Side chains at a nanobody's interface with an S4 domain protein

The starting design was a 119-residue nanobody that rested all three of its CDR loops against an RNA-binding S4 domain-containing protein from Burkholderiales. Every structure and outcome described here was computed, not measured in a laboratory.

Target sequence: MEKENVRIDKWLWAARFFKTRSLAQDAVERGRVRIGGEPVKPARAVKMNDRIMIDNGSDRWEVIVAAISGSRGPAPVARTLYFETDESIARRENDKAARRLYPEPSMDIKGRPTKRDRRAMERVGEE

Starting design: QVQLQESGGGLVQAGGSLRLSCAASGYTDIFDLMAWYRQAPGKEREFVAAINTGDGTKYADSVKGRFTISRDNAKNTVYLQMNSLKPEDTAVYYCAAYSFESDDASEYWGQGTQVTVSS

Here is the predicted structure of the unmutated complex.
Amino acid sequence: MEKENVRIDKWLWAARFFKTRSLAQDAVERGRVRIGGEPVKPARAVKMNDRIMIDNGSDRWEVIVAAISGSRGPAPVARTLYFETDESIARRENDKAARRLYPEPSMDIKGRPTKRDRRAMERVGEE
Amino acid sequence: QVQLQESGGGLVQAGGSLRLSCAASGYTDIFDLMAWYRQAPGKEREFVAAINTGDGTKYADSVKGRFTISRDNAKNTVYLQMNSLKPEDTAVYYCAAYSFESDDASEYWGQGTQVTVSS
Repeated sequence: MEKENVRIDKWLWAARFFKTRSLAQDAVERGRVRIGGEPVKPARAVKMNDRIMIDNGSDRWEVIVAAISGSRGPAPVARTLYFETDESIARRENDKAARRLYPEPSMDIKGRPTKRDRRAMERVGEE
Repeated sequence: QVQLQESGGGLVQAGGSLRLSCAASGYTDIFDLMAWYRQAPGKEREFVAAINTGDGTKYADSVKGRFTISRDNAKNTVYLQMNSLKPEDTAVYYCAAYSFESDDASEYWGQGTQVTVSS
């Protein structure tokens, strides 16, 4: 069943790329969120299979929209909203080898982010 | 009530193939996301593969190139073609389906089907 449009800033928050709606909106306004290489407006409606580049201050993510939702559930549910591209995974793994901070979304629907992931997010200061 | 029923599991020798099916009943629309997970004895359930309504797919690294997820929307069914099976693929395989609304999400699980790969 088709759903209402969900703004990209709300979707980013629902998918837990940003801790608050305001942080998500701010990141979009500053050009840290791109589709097709171009910055988007915060109100841009997300579409299935959009390829979104996200700079959340700690890491650069590239994801495909797997599902459209404006509801921010627990981390395991939030991770079902997107598929991270192989290129993005490889880049973040290389960056992890070069530095310690590495938020890694769990692919297990029963798992929460690891304690290390939460601690790393808490220590970044861009929350 | 929505029910997911897996089938197609069984015993197979290493290097062999199996095709799992997961049929949904009691749901007349298309799920936003359907996925396969597996759980080996003594281990946590792990992600295997997922497919969305736009045919976007995701695979766990351990199965890439060997497994293929697909779906038939007319039958409300998702499939997992498993090739080049290894003993470490032995597990109970679970089907999951997700329906998202703007402010809510529904999650459904099957009962699981056993896959055993002998060396």

Numbering runs sequentially along each chain and follows no antibody scheme. In the binder's CDR1, Leu33 lay against target Thr80 and Phe83. In CDR2, Ala50 and Lys58 also met target Phe83, while Asn52 and the Gly54 backbone hydrogen-bonded to target Asn49. In CDR3, Tyr98 touched target Thr80, and Phe100 sat among target Ala67, Ser69, Val77 and Leu81. Framework Lys64 formed a salt bridge with target Asp86. Each design was compared with the parent sequence, meaning the best one up to that point.

The D29W+E107K variant was predicted to reduce affinity greatly. Neither Asp29 in CDR1 nor Glu107 in CDR3 had held a steady contact, yet the variant could not be placed reliably on the target. The old contacts did not explain the loss.

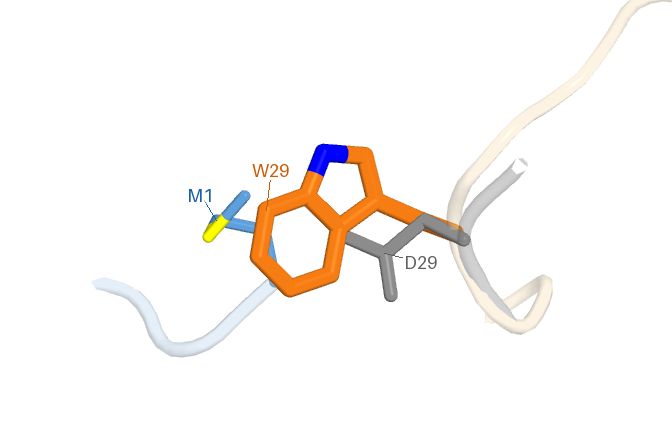
D29W near target Met1, overlaid on the parent's pose, with the old side chain gray, the new one orange and the target blue. Only one of the repeated predictions is pictured each time, with dashes for its possible hydrogen bonds; only those that persist from model to model count as bonds in the text.

When E101S was introduced, predicted binding improved. In CDR3, Glu101 had only grazed target Ser69, whereas Ser101 brushed Lys3, Ser69, Gly70 and Ser71. A small, uncharged side chain may have fitted more easily beside these target loops. This design became the parent sequence.

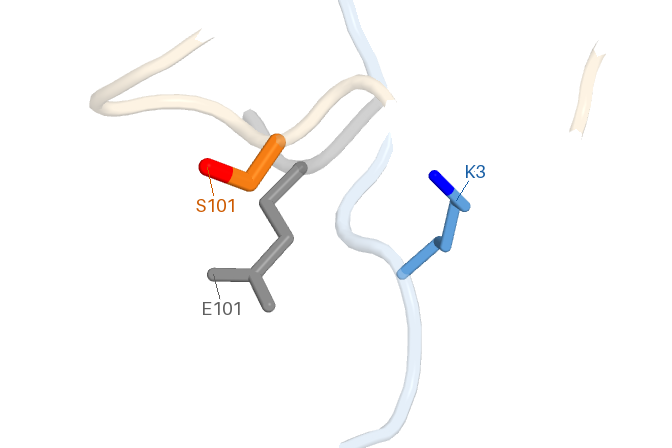
E101S beside target Lys3.

The S102F variant bound far worse in the prediction. Binder Ser102 had lightly touched target Glu4, Gly70 and Ser71, and with phenylalanine no dependable binding arrangement emerged. A large ring probably suited this polar spot poorly.

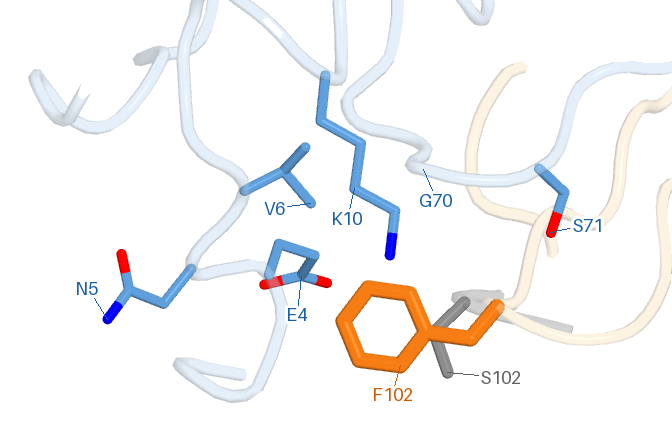
S102F with target Glu4, Lys10, Gly70 and Ser71.

The expected affinity of G54S+D103Y sank far below that of the parent sequence. Binder Gly54 had bonded through its backbone to target Asn49, and binder Asp103 had skimmed target Ser71. The variant's placement was uncertain. Losing glycine's flexibility or adding bulk to CDR3 could each have been responsible.

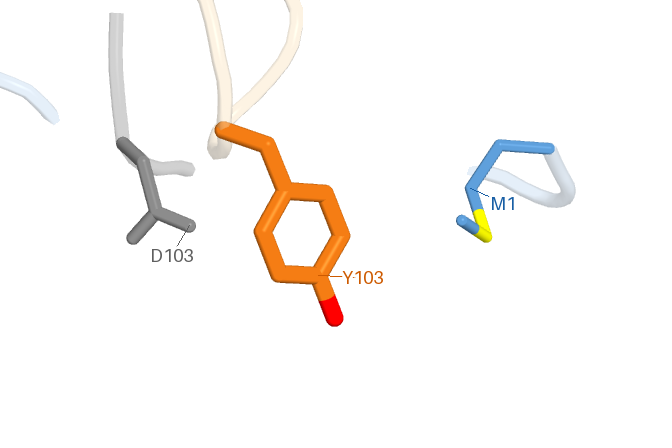
D103Y near target Met1, overlaid on the parent's pose.

Modelling suggested that N52Y+T57E severely hindered recognition. Binder Asn52 had rested on target Met48 and hydrogen-bonded to Asn49 and the Ala66 backbone, while binder Thr57 just reached target Phe83. No convincing complex remained. Tyrosine may have been too large for the amide's place, though the new negative charge could also have mattered.

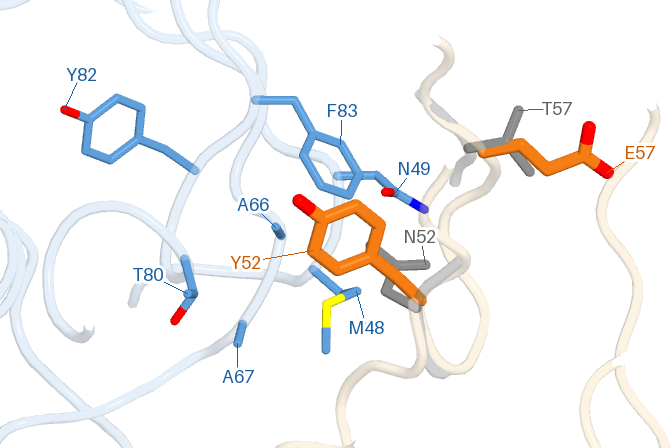
N52Y+T57E overlaid on the parent's pose, with target Met48, Asn49, Ala66 and Phe83.

The L33I+S102N variant was predicted to enhance affinity greatly. Binder Leu33 had contacted target Thr80 and Phe83, whereas Ile33 lay against Ala66, Ala67 and Thr80. Binder Asn102 pressed on target Glu4, which serine had only brushed. The nanobody shifted, bringing its Tyr98 and Glu107 onto target Val77 and giving up the hydrogen bonds from its Asn52 and Gly54 to target Asn49. Better packing seemed to outweigh those bonds, but neither mutation could be credited alone. Both entered the parent sequence.

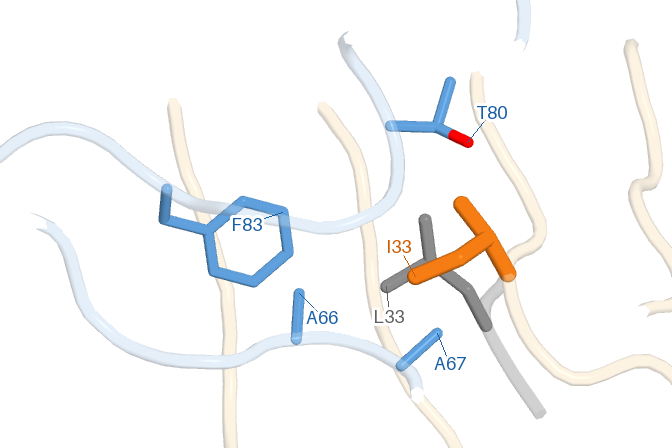
L33I with target Ala66, Ala67, Thr80 and Phe83.

When D32N+F100S was introduced, predicted binding weakened sharply. The mutations removed the charge that paired binder Asp32 with target Lys3, and the ring that covered target Ala67, Ser69, Val77 and Leu81. Either loss might explain why the variant had no clear position on the target.

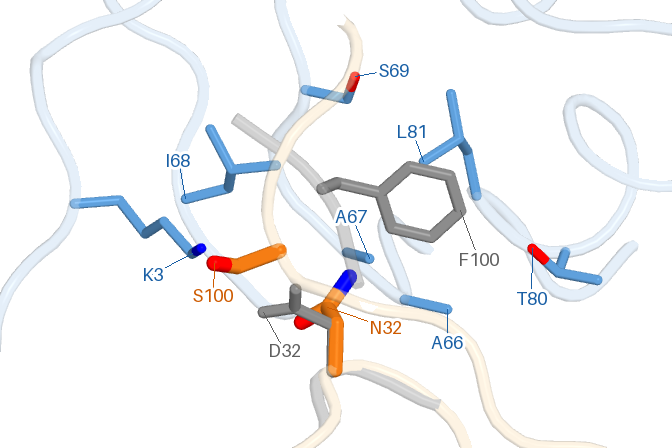
D32N+F100S overlaid on the parent's pose, with target Lys3, Ala67, Ser69 and Leu81.

The I33V variant bound far worse as modelled. Binder Ile33 had reached target Ala66, Ala67 and Thr80, but valine, one carbon smaller, kept only Ala66. The binder moved, and its Asn52 traded the hydrogen bond to the target's Ala66 backbone for one to Asn49. Hydrophobicity was apparently not enough without sufficient reach.

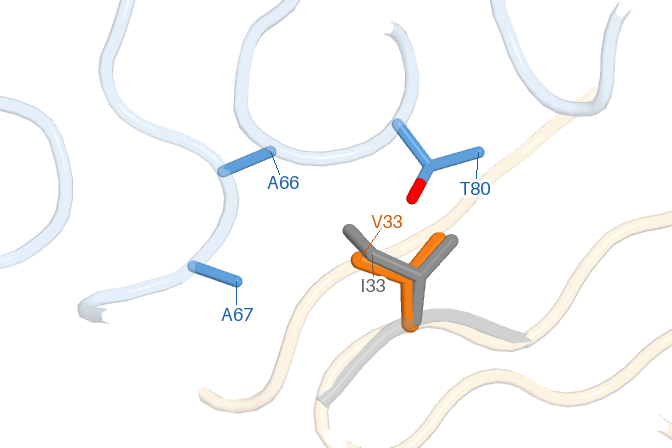
I33V with target Ala66, Ala67 and Thr80, the parent overlaid on the new pose.

The computed affinity of D104Q fell far below that of the parent sequence. Both the old and new CDR3 residues only skimmed target Ser71, although binder Ile33 lost its contact with target Thr80. The local contacts did not account for so large an effect.

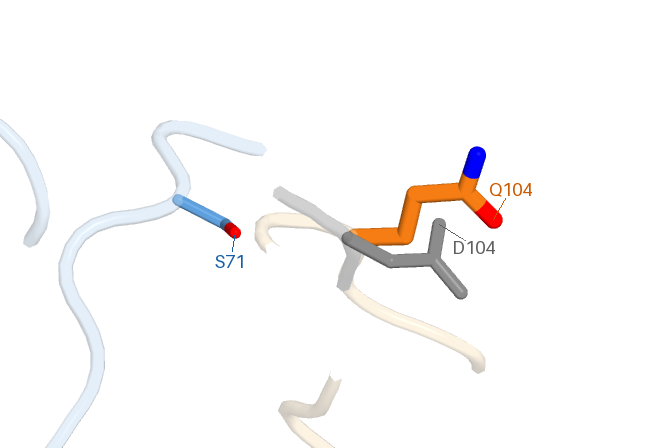
D104Q beside target Ser71.

Modelling suggested that N102Y strongly hindered recognition. Binder Asn102 had lain against target Glu4, and the tyrosine variant could not be positioned with any certainty. Together with the earlier phenylalanine, this implied that the site had little room for an aromatic ring, even one bearing a hydroxyl.

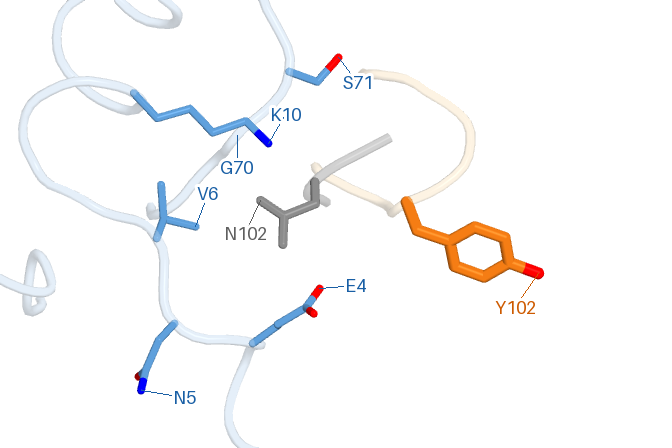
N102Y overlaid on the parent's pose, with target Glu4, Lys10, Gly70 and Ser71.

Y98R was predicted to be a strongly affinity-reducing mutation. Binder Tyr98 had leaned on Val77 and Thr80 in a target helix, and arginine gave no reliable complex. A flexible, charged side chain was probably a poor substitute for a flat ring against their methyl groups.

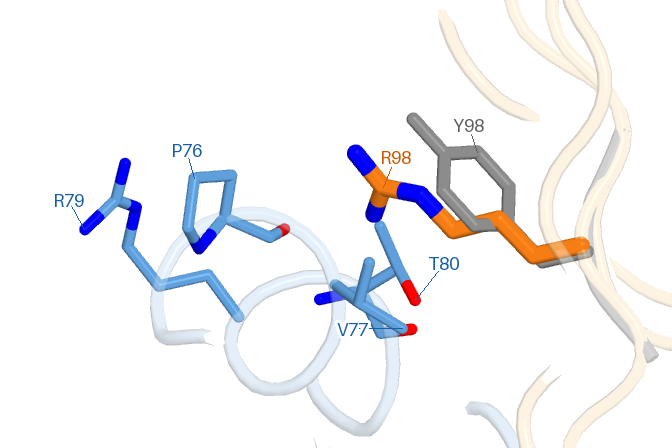
Y98R overlaid on the parent's pose, with target Pro76, Val77, Arg79 and Thr80.

With F100H+N102R in the binder, expected binding weakened greatly. Binder Phe100 had occupied the patch around target Val77 and Leu81, and binder Asn102 had met target Glu4. The variant's contacts were too uncertain to read. Histidine may have been too polar, or arginine too long despite a charge complementary to the glutamate.

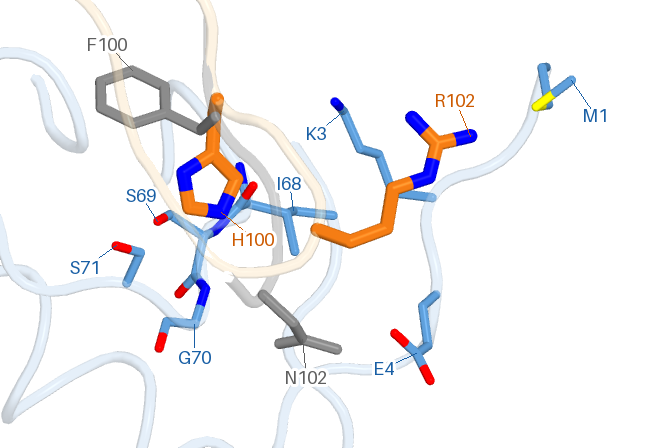
F100H+N102R overlaid on the parent's pose, with target Lys3, Glu4, Ser69 and Ser71.

The G56L variant bound better in the prediction. In CDR2, Gly56 had scarcely reached target Phe83, whereas leucine settled against Ile64, Ala66 and Phe83. Binder Ile33 also gained contact with that ring. The added side chain likely covered nonpolar surface that glycine had left open, and G56L joined the parent sequence.

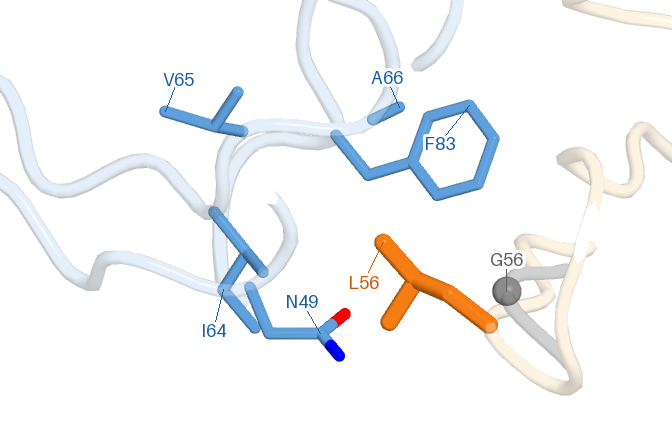
G56L with target Ile64, Ala66 and Phe83.

The expected affinity of A50K+D103T dropped far below that of the parent sequence. Binder Lys50 kept alanine's contact with target Phe83 and added hydrogen bonds to the backbone of target Arg79 and Tyr82. Binder Thr103 retained aspartate's backbone bond to target Ser71. These contacts did not explain the drop, though burying lysine's charge or removing aspartate's might have been costly.

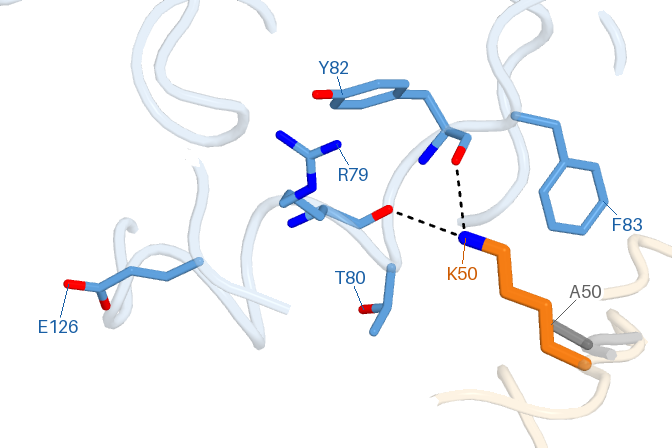
A50K with target Arg79, Tyr82 and Phe83.

Modelling suggested that I33W+T57L greatly hindered recognition. Binder Ile33 had nestled among target Ala66, Ala67, Thr80 and Phe83, while binder Thr57 had only grazed the last of these. No trustworthy arrangement emerged. Tryptophan plausibly overfilled the space, but its effect could not be separated from leucine's.

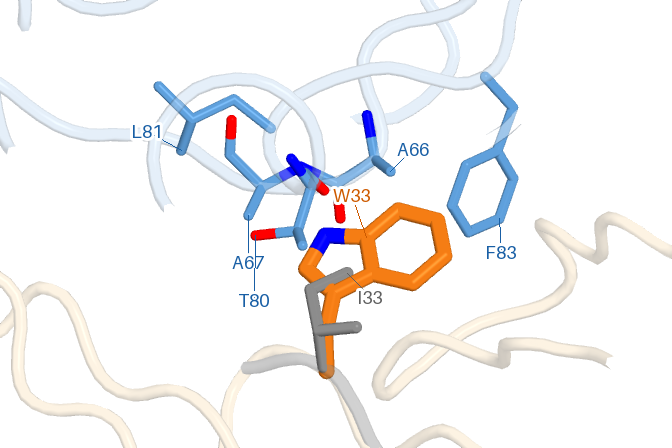
I33W overlaid on the parent's pose, with target Ala66, Ala67, Thr80 and Phe83.

When N52G was introduced, computed binding became much weaker. Binder Asn52 had rested on target Met48 and Ala66 and hydrogen-bonded to the latter's backbone, whereas glycine merely brushed target Phe83. The nanobody shifted: its Ile33 left target Phe83, and its Lys58 lost both a hydrogen bond to the target's Glu84 backbone and a salt bridge with Asp86. The asparagine thus appeared to hold the surrounding interface in position.

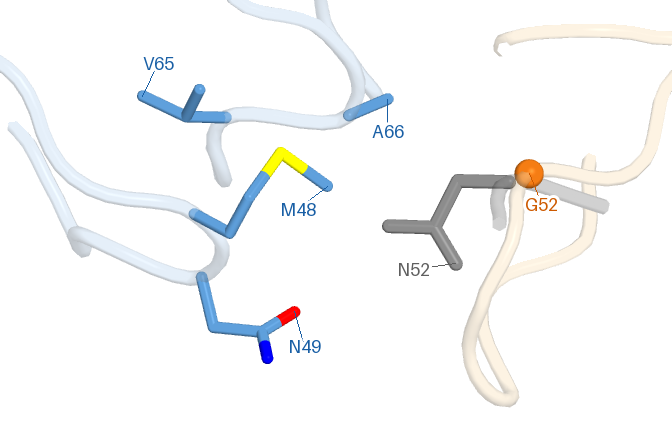
N52G with target Met48, Asn49, Val65 and Ala66.

The A50L variant bound worse as modelled. Binder Leu50 contacted target Thr80 in place of Phe83. Binder Asn102 gained hydrogen bonds to target Glu4 and Lys10, but binder Ile33 and Asn52 lost their packing against target Phe83 and Ala66, respectively, and binder Lys58 lost its salt bridge. The larger side chain may have wedged this part of the interface apart.

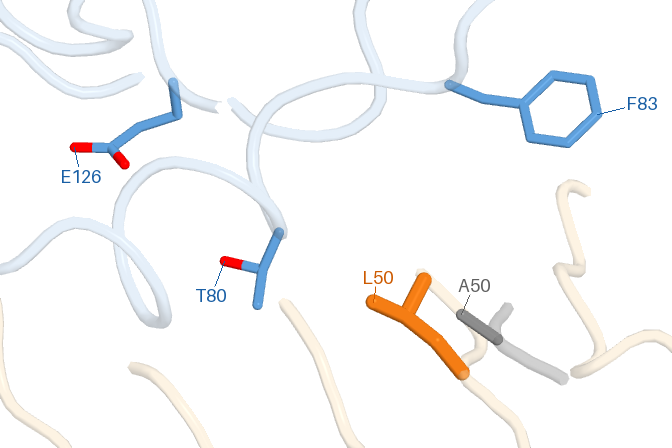
A50L with target Thr80, Phe83 and Glu126.

The best design overall carried L33I+G56L+E101S+S102N. Its interface was modelled with confidence, and it was predicted to bind far better than the starting design.

Final design: QVQLQESGGGLVQAGGSLRLSCAASGYTDIFDIMAWYRQAPGKEREFVAAINTGDLTKYADSVKGRFTISRDNAKNTVYLQMNSLKPEDTAVYYCAAYSFSNDDASEYWGQGTQVTVSS

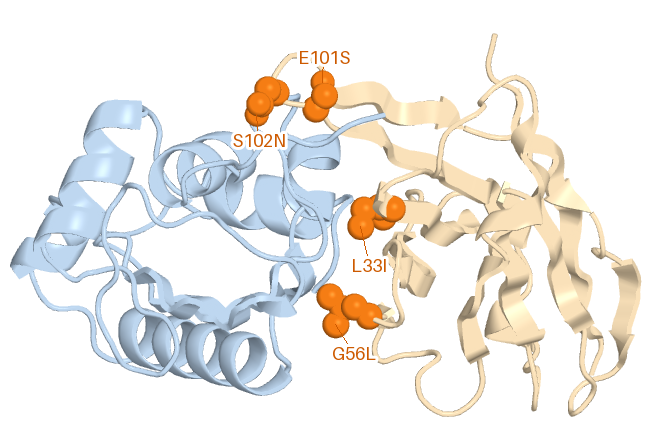
The whole final complex, with the target pale blue, the binder pale orange and the side chains that differ from the start as orange spheres.

The predictions favored a binder that covered the target's largely nonpolar surface, formed by Ile64, Ala66, Ala67, Val77, Thr80, Leu81 and Phe83, with side chains of closely matched size. On the binder, that meant isoleucine at 33, a small alanine at 50, leucine at 56 and aromatic rings at 98 and 100, although Phe100 was only ever changed alongside another residue.

Around this core, they favored binder Asn52 bonding to the target's Ala66 backbone, binder Asp32 paired with target Lys3, and binder Lys58 and Lys64 paired with target Asp86. Compact polar residues suited binder positions 101 to 104, whose backbone hydrogen-bonded to target Ser71 in the final design while the side chain at 102 bonded to target Glu4. The predictions argued against aromatic bulk at 102, larger residues at 50, trimming 33 or 52, arginine at 98 and glutamine at 104. Extra hydrogen bonds did not make up for lost packing in the core.